Changes to an antibody Fv against an Lrp/AsnC family regulator

The target was an Lrp/AsnC family transcriptional regulator from a Candidatus Bathyarchaeota archaeon.

Target sequence, with residues cited without a prefix: MNLKSGSEDEVCEALTEYPEVKEVAVIYGEYDALIKVKTENMKSLDTFIIEKLRSIPNIFLTATMLIAKQYK

Starting Fv, with heavy (H:) and light (L:) chains each numbered sequentially: VH: QVQLVESGGGVVQPGRSLRLSCAASGFTFSDYNMHWVRQAPGKGLEWVAIIYSDGEDKYYADSVKGRFTISRDNSKNTLHLQMNSLRAEDTAIYYCARLGRPFGRGGTLKYDAVWGQGTTVTVSS VL: QSVLTQPPSVSEAPRQRVTISCSGSSSNIGRGSVNWYQQFPGKAPKLLIYYSNNRASGVSDRFSGSKSGTSASLAISGLQSEDEAYYYCAARDLSDNSVVFGGGTKLTVL

All structures and binding changes here came from a computer model's assessment of predicted interfaces, and none was measured.

1. H:T108N/L:L94P was predicted to impair binding relative to the starting design. H:T108 in CDR-H3 had grazed P57, and L:L94 in CDR-L3 had rested against T16. The variant could not be placed confidently on the target. Proline restricts the backbone and may have distorted CDR-L3, but either change could have been responsible.

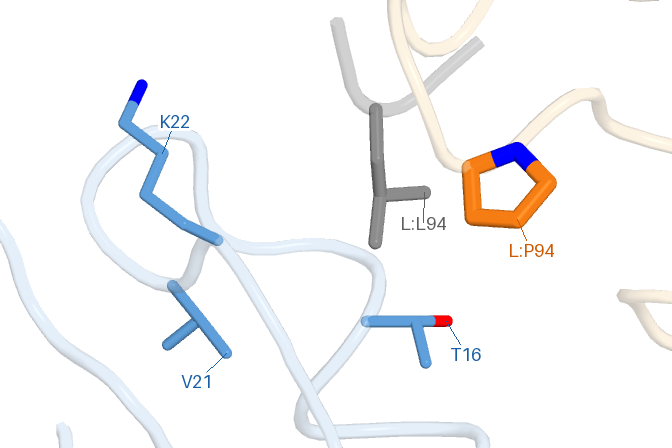
L:L94P near T16, V21 and K22, with the old side chain gray, the new one orange and target residues blue. Throughout, dashed lines are the polar contacts of just the one model drawn; the description keeps to bonds found in a majority of the models.

2. H:R101Y/H:F103S left predicted binding about the same. In CDR-H3, H:R101 had packed against A14 and hydrogen-bonded to Y18; tyrosine lay against A14 and E17 instead. H:F103 had packed on Y18, while serine touched both E17 and Y18. The pose shifted, and H:N33 gained hydrogen bonds to E17 as H:Y52 lost its bond to that residue's backbone, so gains may have offset losses.

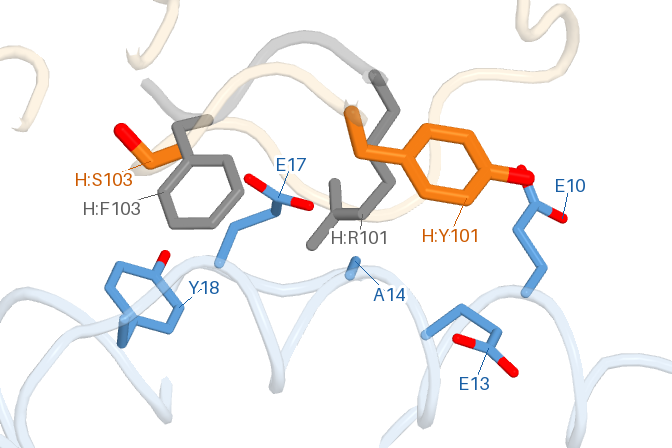
H:R101Y/H:F103S beside E10, E13, A14, E17 and Y18, with the old binder laid onto the new pose.

3. H:R101Y/L:Y50T was computed to be roughly neutral. Tyrosine at H:101 again kept the A14 contact without the bond to Y18. Framework residue L:Y50 had brushed E10, whereas threonine made no lasting contact. H:N33 again replaced H:Y52 in bonding to E17, and L:N54 bonded to E10. The arginine's bond to Y18 therefore looked dispensable.

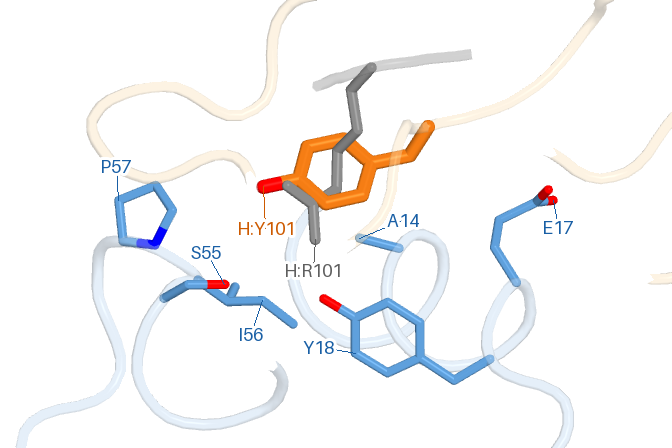
H:R101Y with A14, E17, Y18, S55, I56 and P57.

4. H:T108A/L:L94I was computed to be unfavorable. It altered the threonine near P57 and the leucine on T16, and no reliable pose emerged. Isoleucine is as hydrophobic as leucine but branches closer to the backbone, so shape may have mattered. Losing the threonine, as in variant 1, was an equally possible cause.

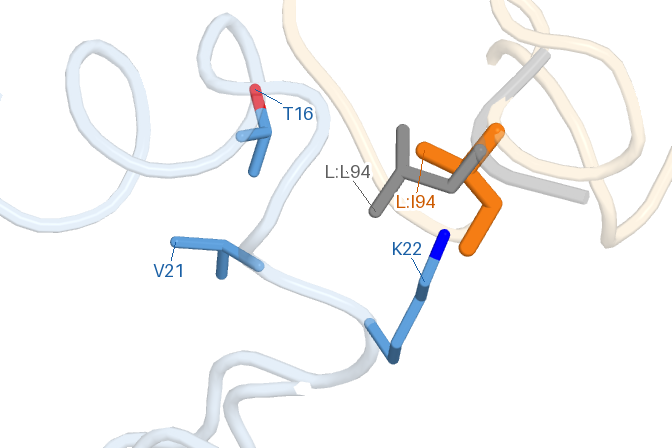
L:L94I with T16, V21 and K22.

5. With H:Y59P/L:S52G, predicted binding hardly moved. H:Y59 in CDR-H2 had packed on P19, and L:S52 in CDR-L2 had just reached E13; neither replacement held a contact. Meanwhile, H:D54 formed a salt bridge with K52, and L:S33 added hydrogen bonds to T16 and the E13 backbone. These may have compensated for the lost ring.

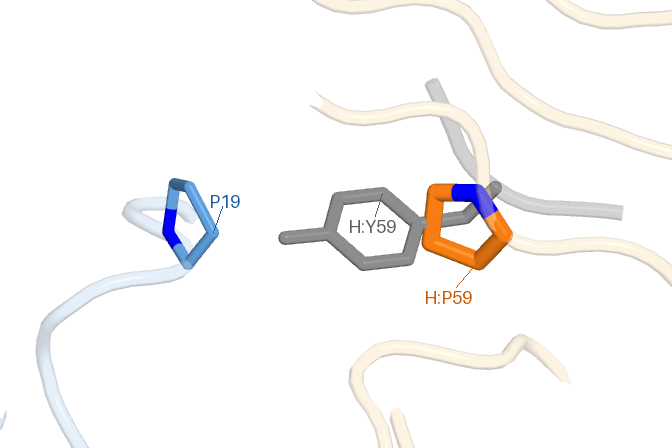
H:Y59P next to P19.

6. H:G107T/L:S33N was predicted to weaken binding. H:G107 in CDR-H3 had lightly touched P57, while L:S33 in CDR-L1 had packed on E13 and bonded to it through its own backbone. The model found no convincing pose. Either larger residue might have crowded a close approach, and replacing glycine could also have restricted the loop.

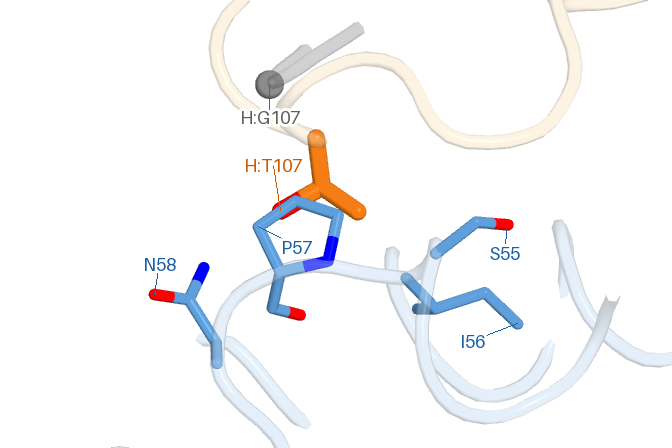
H:G107T near S55, I56, P57 and N58, with the variant laid onto the earlier design's pose.

7. H:Y52K/L:G32I made little difference to computed binding. H:Y52 in CDR-H2 had packed on P19 and bonded to the E17 backbone, but lysine only skimmed T16 and E17. In CDR-L1, isoleucine packed on E13, which glycine had scarcely reached. The pose shifted and H:N33 took over the E17 backbone bond, perhaps cushioning the loss. The starting sequence remained the best design so far.

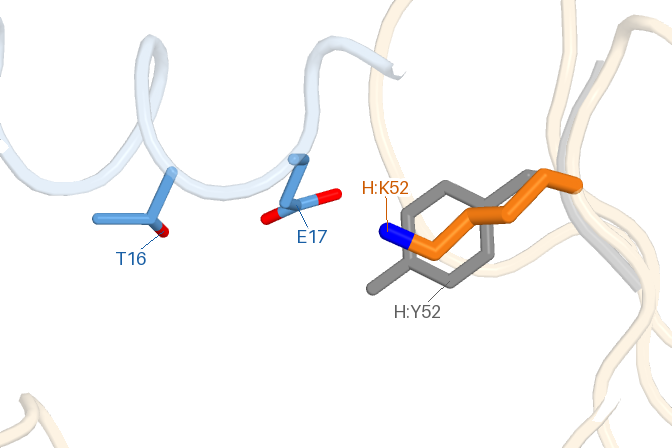
H:Y52K beside T16 and E17, with the old binder laid onto the new pose.

8. H:R105S/L:R92K was predicted to improve binding, and both changes were carried forward. In CDR-L3, L:R92 had bonded to the T16 backbone and packed against E17. Lysine hydrogen-bonded to T16 and formed a salt bridge with E17, a plausible benefit on this acidic helix, although L:Y51 lost its packing on A14 and H:L109 its packing on V11. Neither residue at H:105 in CDR-H3 held a target contact, but an indirect contribution could not be excluded.

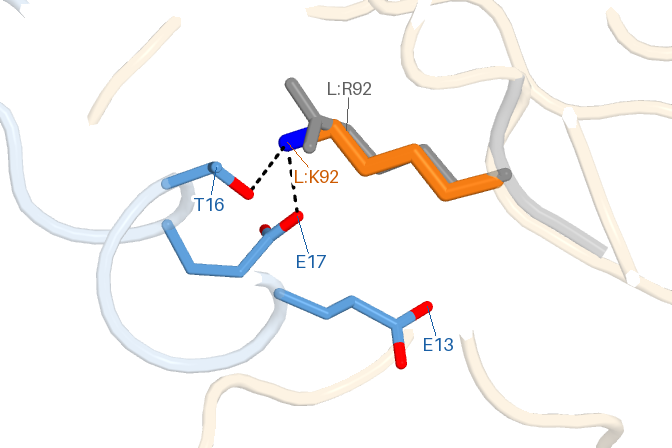
L:R92K with E13, T16 and E17, with the old binder laid onto the new pose.

9. L:R31N/L:K92R was computed to be strongly unfavorable against the new best design so far. It restored arginine where lysine had engaged T16 and E17, and removed a CDR-L1 arginine that had grazed D9. No trustworthy pose remained. Since the reversion kept its positive charge, lysine's particular shape may have mattered, or the charge lost near D9.

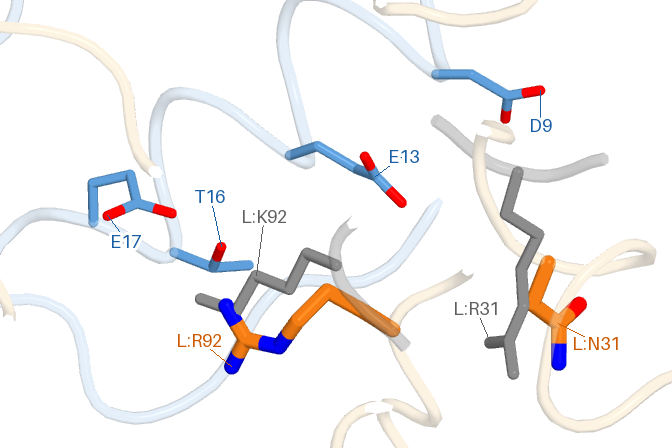
L:R31N/L:K92R with D9, E13, T16 and E17.

10. H:P102A/L:K92Y was predicted to impair binding severely, and its placement was uncertain. Tyrosine could not reproduce the salt bridge from L:K92 to E17. H:P102 had made no steady contact but may have helped shape CDR-H3. This result and the previous one were consistent with a preference for lysine at L:92, though neither isolated it.

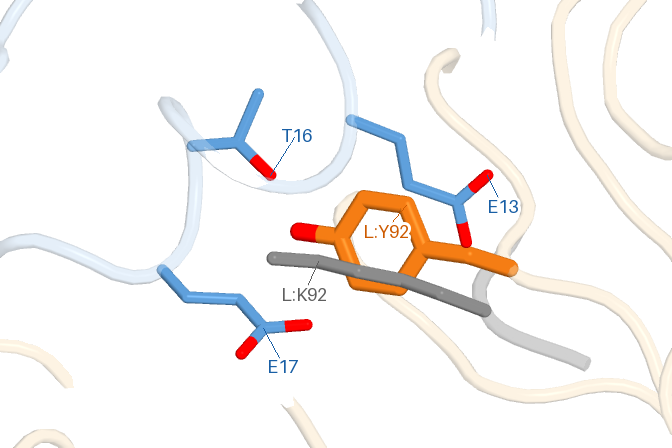
L:K92Y with E13, T16 and E17.

11. For H:D54E/H:R101K, the computed effect was highly unfavorable. H:D54 in CDR-H2 had packed on P19, while H:R101 by now only brushed E17 and Y18. Both changes preserved charge, yet the model could not settle on a pose. The longer glutamate may have fitted poorly against P19, but the contacts did not explain so large a loss.

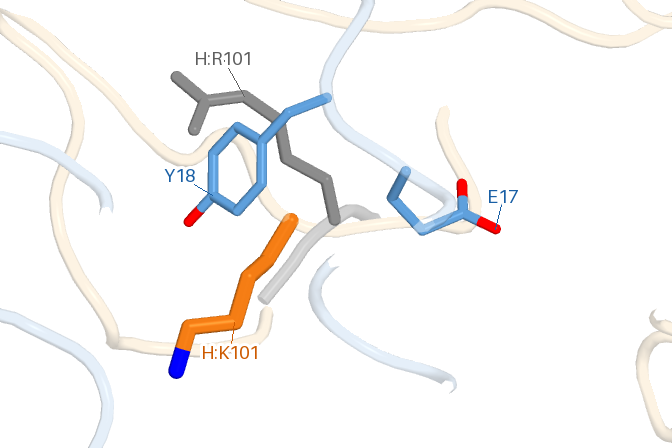
H:R101K near E17 and Y18, with the variant laid onto the earlier design's pose.

12. H:Y52F/L:Y51D was predicted to leave binding essentially unchanged. In the best design so far, H:Y52 bonded to the T16 backbone and packed along E17, Y18 and P19. Phenylalanine, lacking the hydroxyl, kept only P19. In CDR-L2, a tyrosine that had grazed E10 and A14 became an aspartate against the like-charged E13. The pose shifted, and new bonds from the backbones of H:R101 and H:G104 to E17 and Y18 may have balanced these apparent costs.

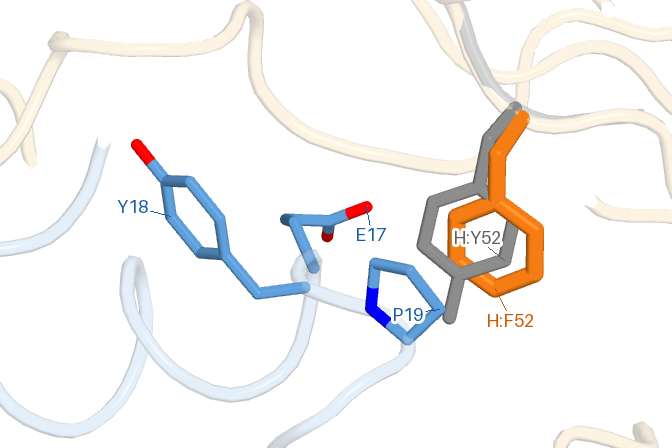
H:Y52F with E17, Y18 and P19, with the old binder laid onto the new pose.

13. A large loss of binding was predicted for H:Y52I/L:G32R. Isoleucine removed both the ring and the hydroxyl that had engaged the stretch from T16 to P19, while arginine added bulk where glycine had just touched E13. Its charge might have suited that glutamate, but no dependable pose was found.

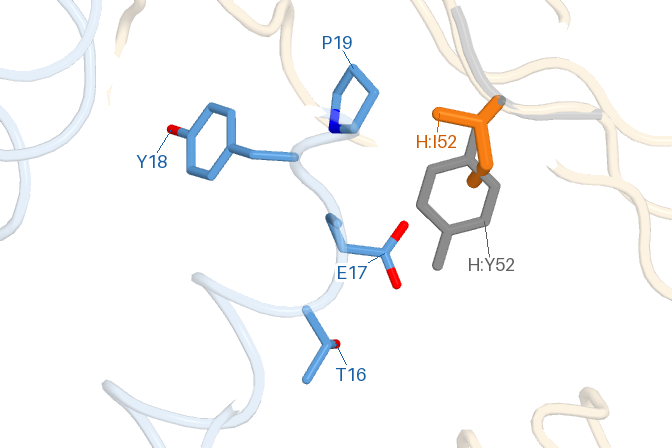
H:Y52I near T16, E17, Y18 and P19, with the variant laid onto the earlier design's pose.

14. H:Y52E/H:T108S was computed to be very unfavorable and could not be positioned with confidence. Glutamate replaced the tyrosine's broad packing surface with a negative charge near E17, which could have been repulsive. Serine removed only a methyl group near P57, although the earlier variants altering H:T108 had also fared poorly.

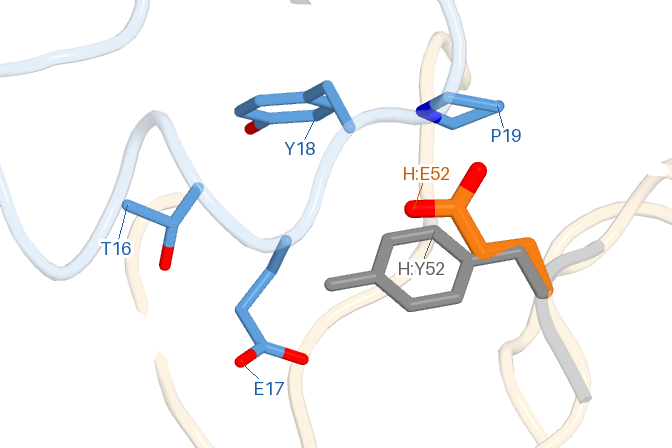
H:Y52E near T16, E17, Y18 and P19, with the variant laid onto the earlier design's pose.

15. H:Y52I/H:P102W was predicted to impair binding greatly, again without a credible pose. It removed the tyrosine's contacts and put a bulky ring in place of a proline that had held none. Two poor results with isoleucine suggested that it suited H:52 badly. A ring was not always required, however, since lysine had been tolerated in the starting background.

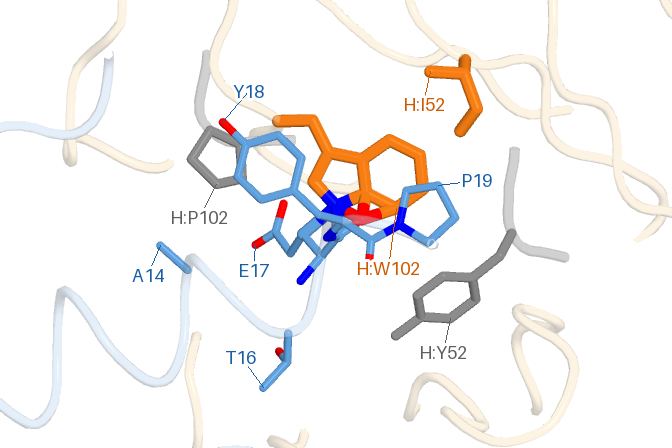
H:Y52I/H:P102W with A14, T16, E17, Y18 and P19.

16. H:R101N/L:S33T was computed to be favorable, and this variant became the best design so far. Asparagine gave up the arginine's faint contacts with E17 and Y18. Threonine kept both of serine's hydrogen bonds to E13 and added packing on D9 and E10, plausibly through its extra methyl group. Elsewhere, framework residue L:K67 formed a salt bridge with D9, L:Y51 packed on E10, and H:P102 met Y18. The contacts pointed toward threonine, but the two changes were not separated.

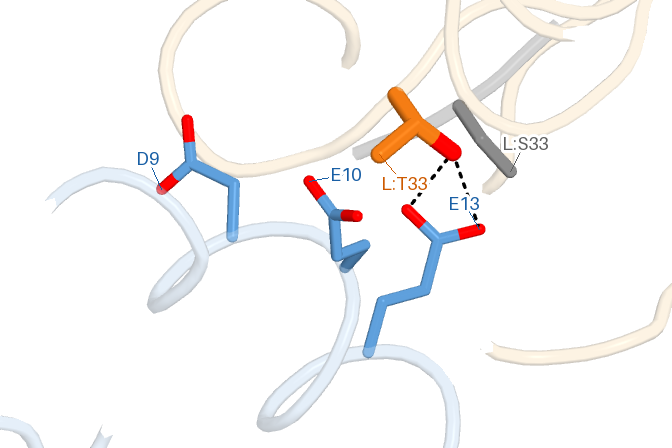
L:S33T with D9, E10 and E13.

17. H:F103L/L:L94F was predicted to improve binding further, and both changes were kept. H:F103 no longer held any steady contact, whereas leucine packed on E17 and Y18 and bonded through its backbone to K52. At L:94, phenylalanine packed on E13, where leucine had only grazed E13 and T16. H:P102 left Y18, but H:S105 hydrogen-bonded to E51, and H:G106 paired with the E51 backbone. Leucine may have let CDR-H3 settle against this second helix, though the new ring could also have contributed.

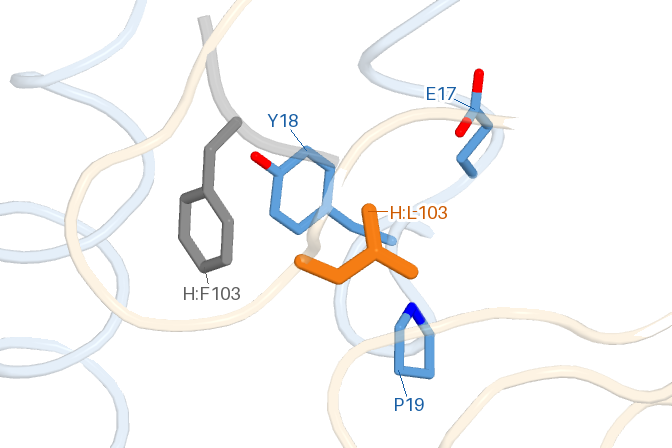
H:F103L with E17, Y18 and P19, with the old binder laid onto the new pose.

The best design overall was variant 17, carrying H:R101N/H:F103L/H:R105S/L:S33T/L:R92K/L:L94F. Its predicted binding was far better than that of the starting design, with moderate confidence in the modelled interface.

Final sequence: VH: QVQLVESGGGVVQPGRSLRLSCAASGFTFSDYNMHWVRQAPGKGLEWVAIIYSDGEDKYYADSVKGRFTISRDNSKNTLHLQMNSLRAEDTAIYYCARLGNPLGSGGTLKYDAVWGQGTTVTVSS VL: QSVLTQPPSVSEAPRQRVTISCSGSSSNIGRGTVNWYQQFPGKAPKLLIYYSNNRASGVSDRFSGSKSGTSASLAISGLQSEDEAYYYCAAKDFSDNSVVFGGGTKLTVL

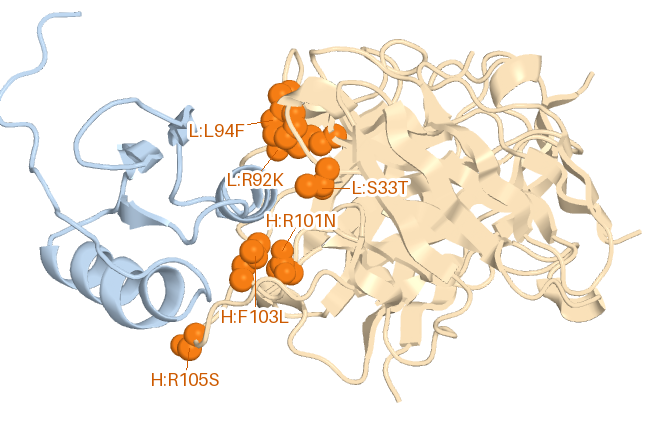
The whole final complex, with the target pale blue, the binder pale orange and side chains that differ from the start as orange spheres.

What did this target want from a binder? With changes always made in pairs, the preferences remained inferences. Along the acidic helix from D9 to E17, the predictions favored a small hydroxyl-bearing residue at L:33 for E13, with aromatic packing from L:Y51 and L:F94. They also favored lysines: L:K67 paired with D9, and L:K92 bonded to T16, although its E17 salt bridge was absent from the final model.

Around E17, Y18 and P19, the favored arrangement combined a tyrosine at H:52, a hydrogen-bonding asparagine at H:33 and a short aspartate at H:54. In CDR-H3, leucines supplied the packing, H:L103 on E17 and Y18 and H:L109 on E10, V11, I56 and N58, while the small H:S105 and H:G106 bonded to E51.

The predictions argued against variants with isoleucine or glutamate at H:52, or with L:K92, H:P102, H:G107 or H:T108 replaced. Charge alone was a poor guide, since even a pair of changes that preserved it was computed to be strongly unfavorable.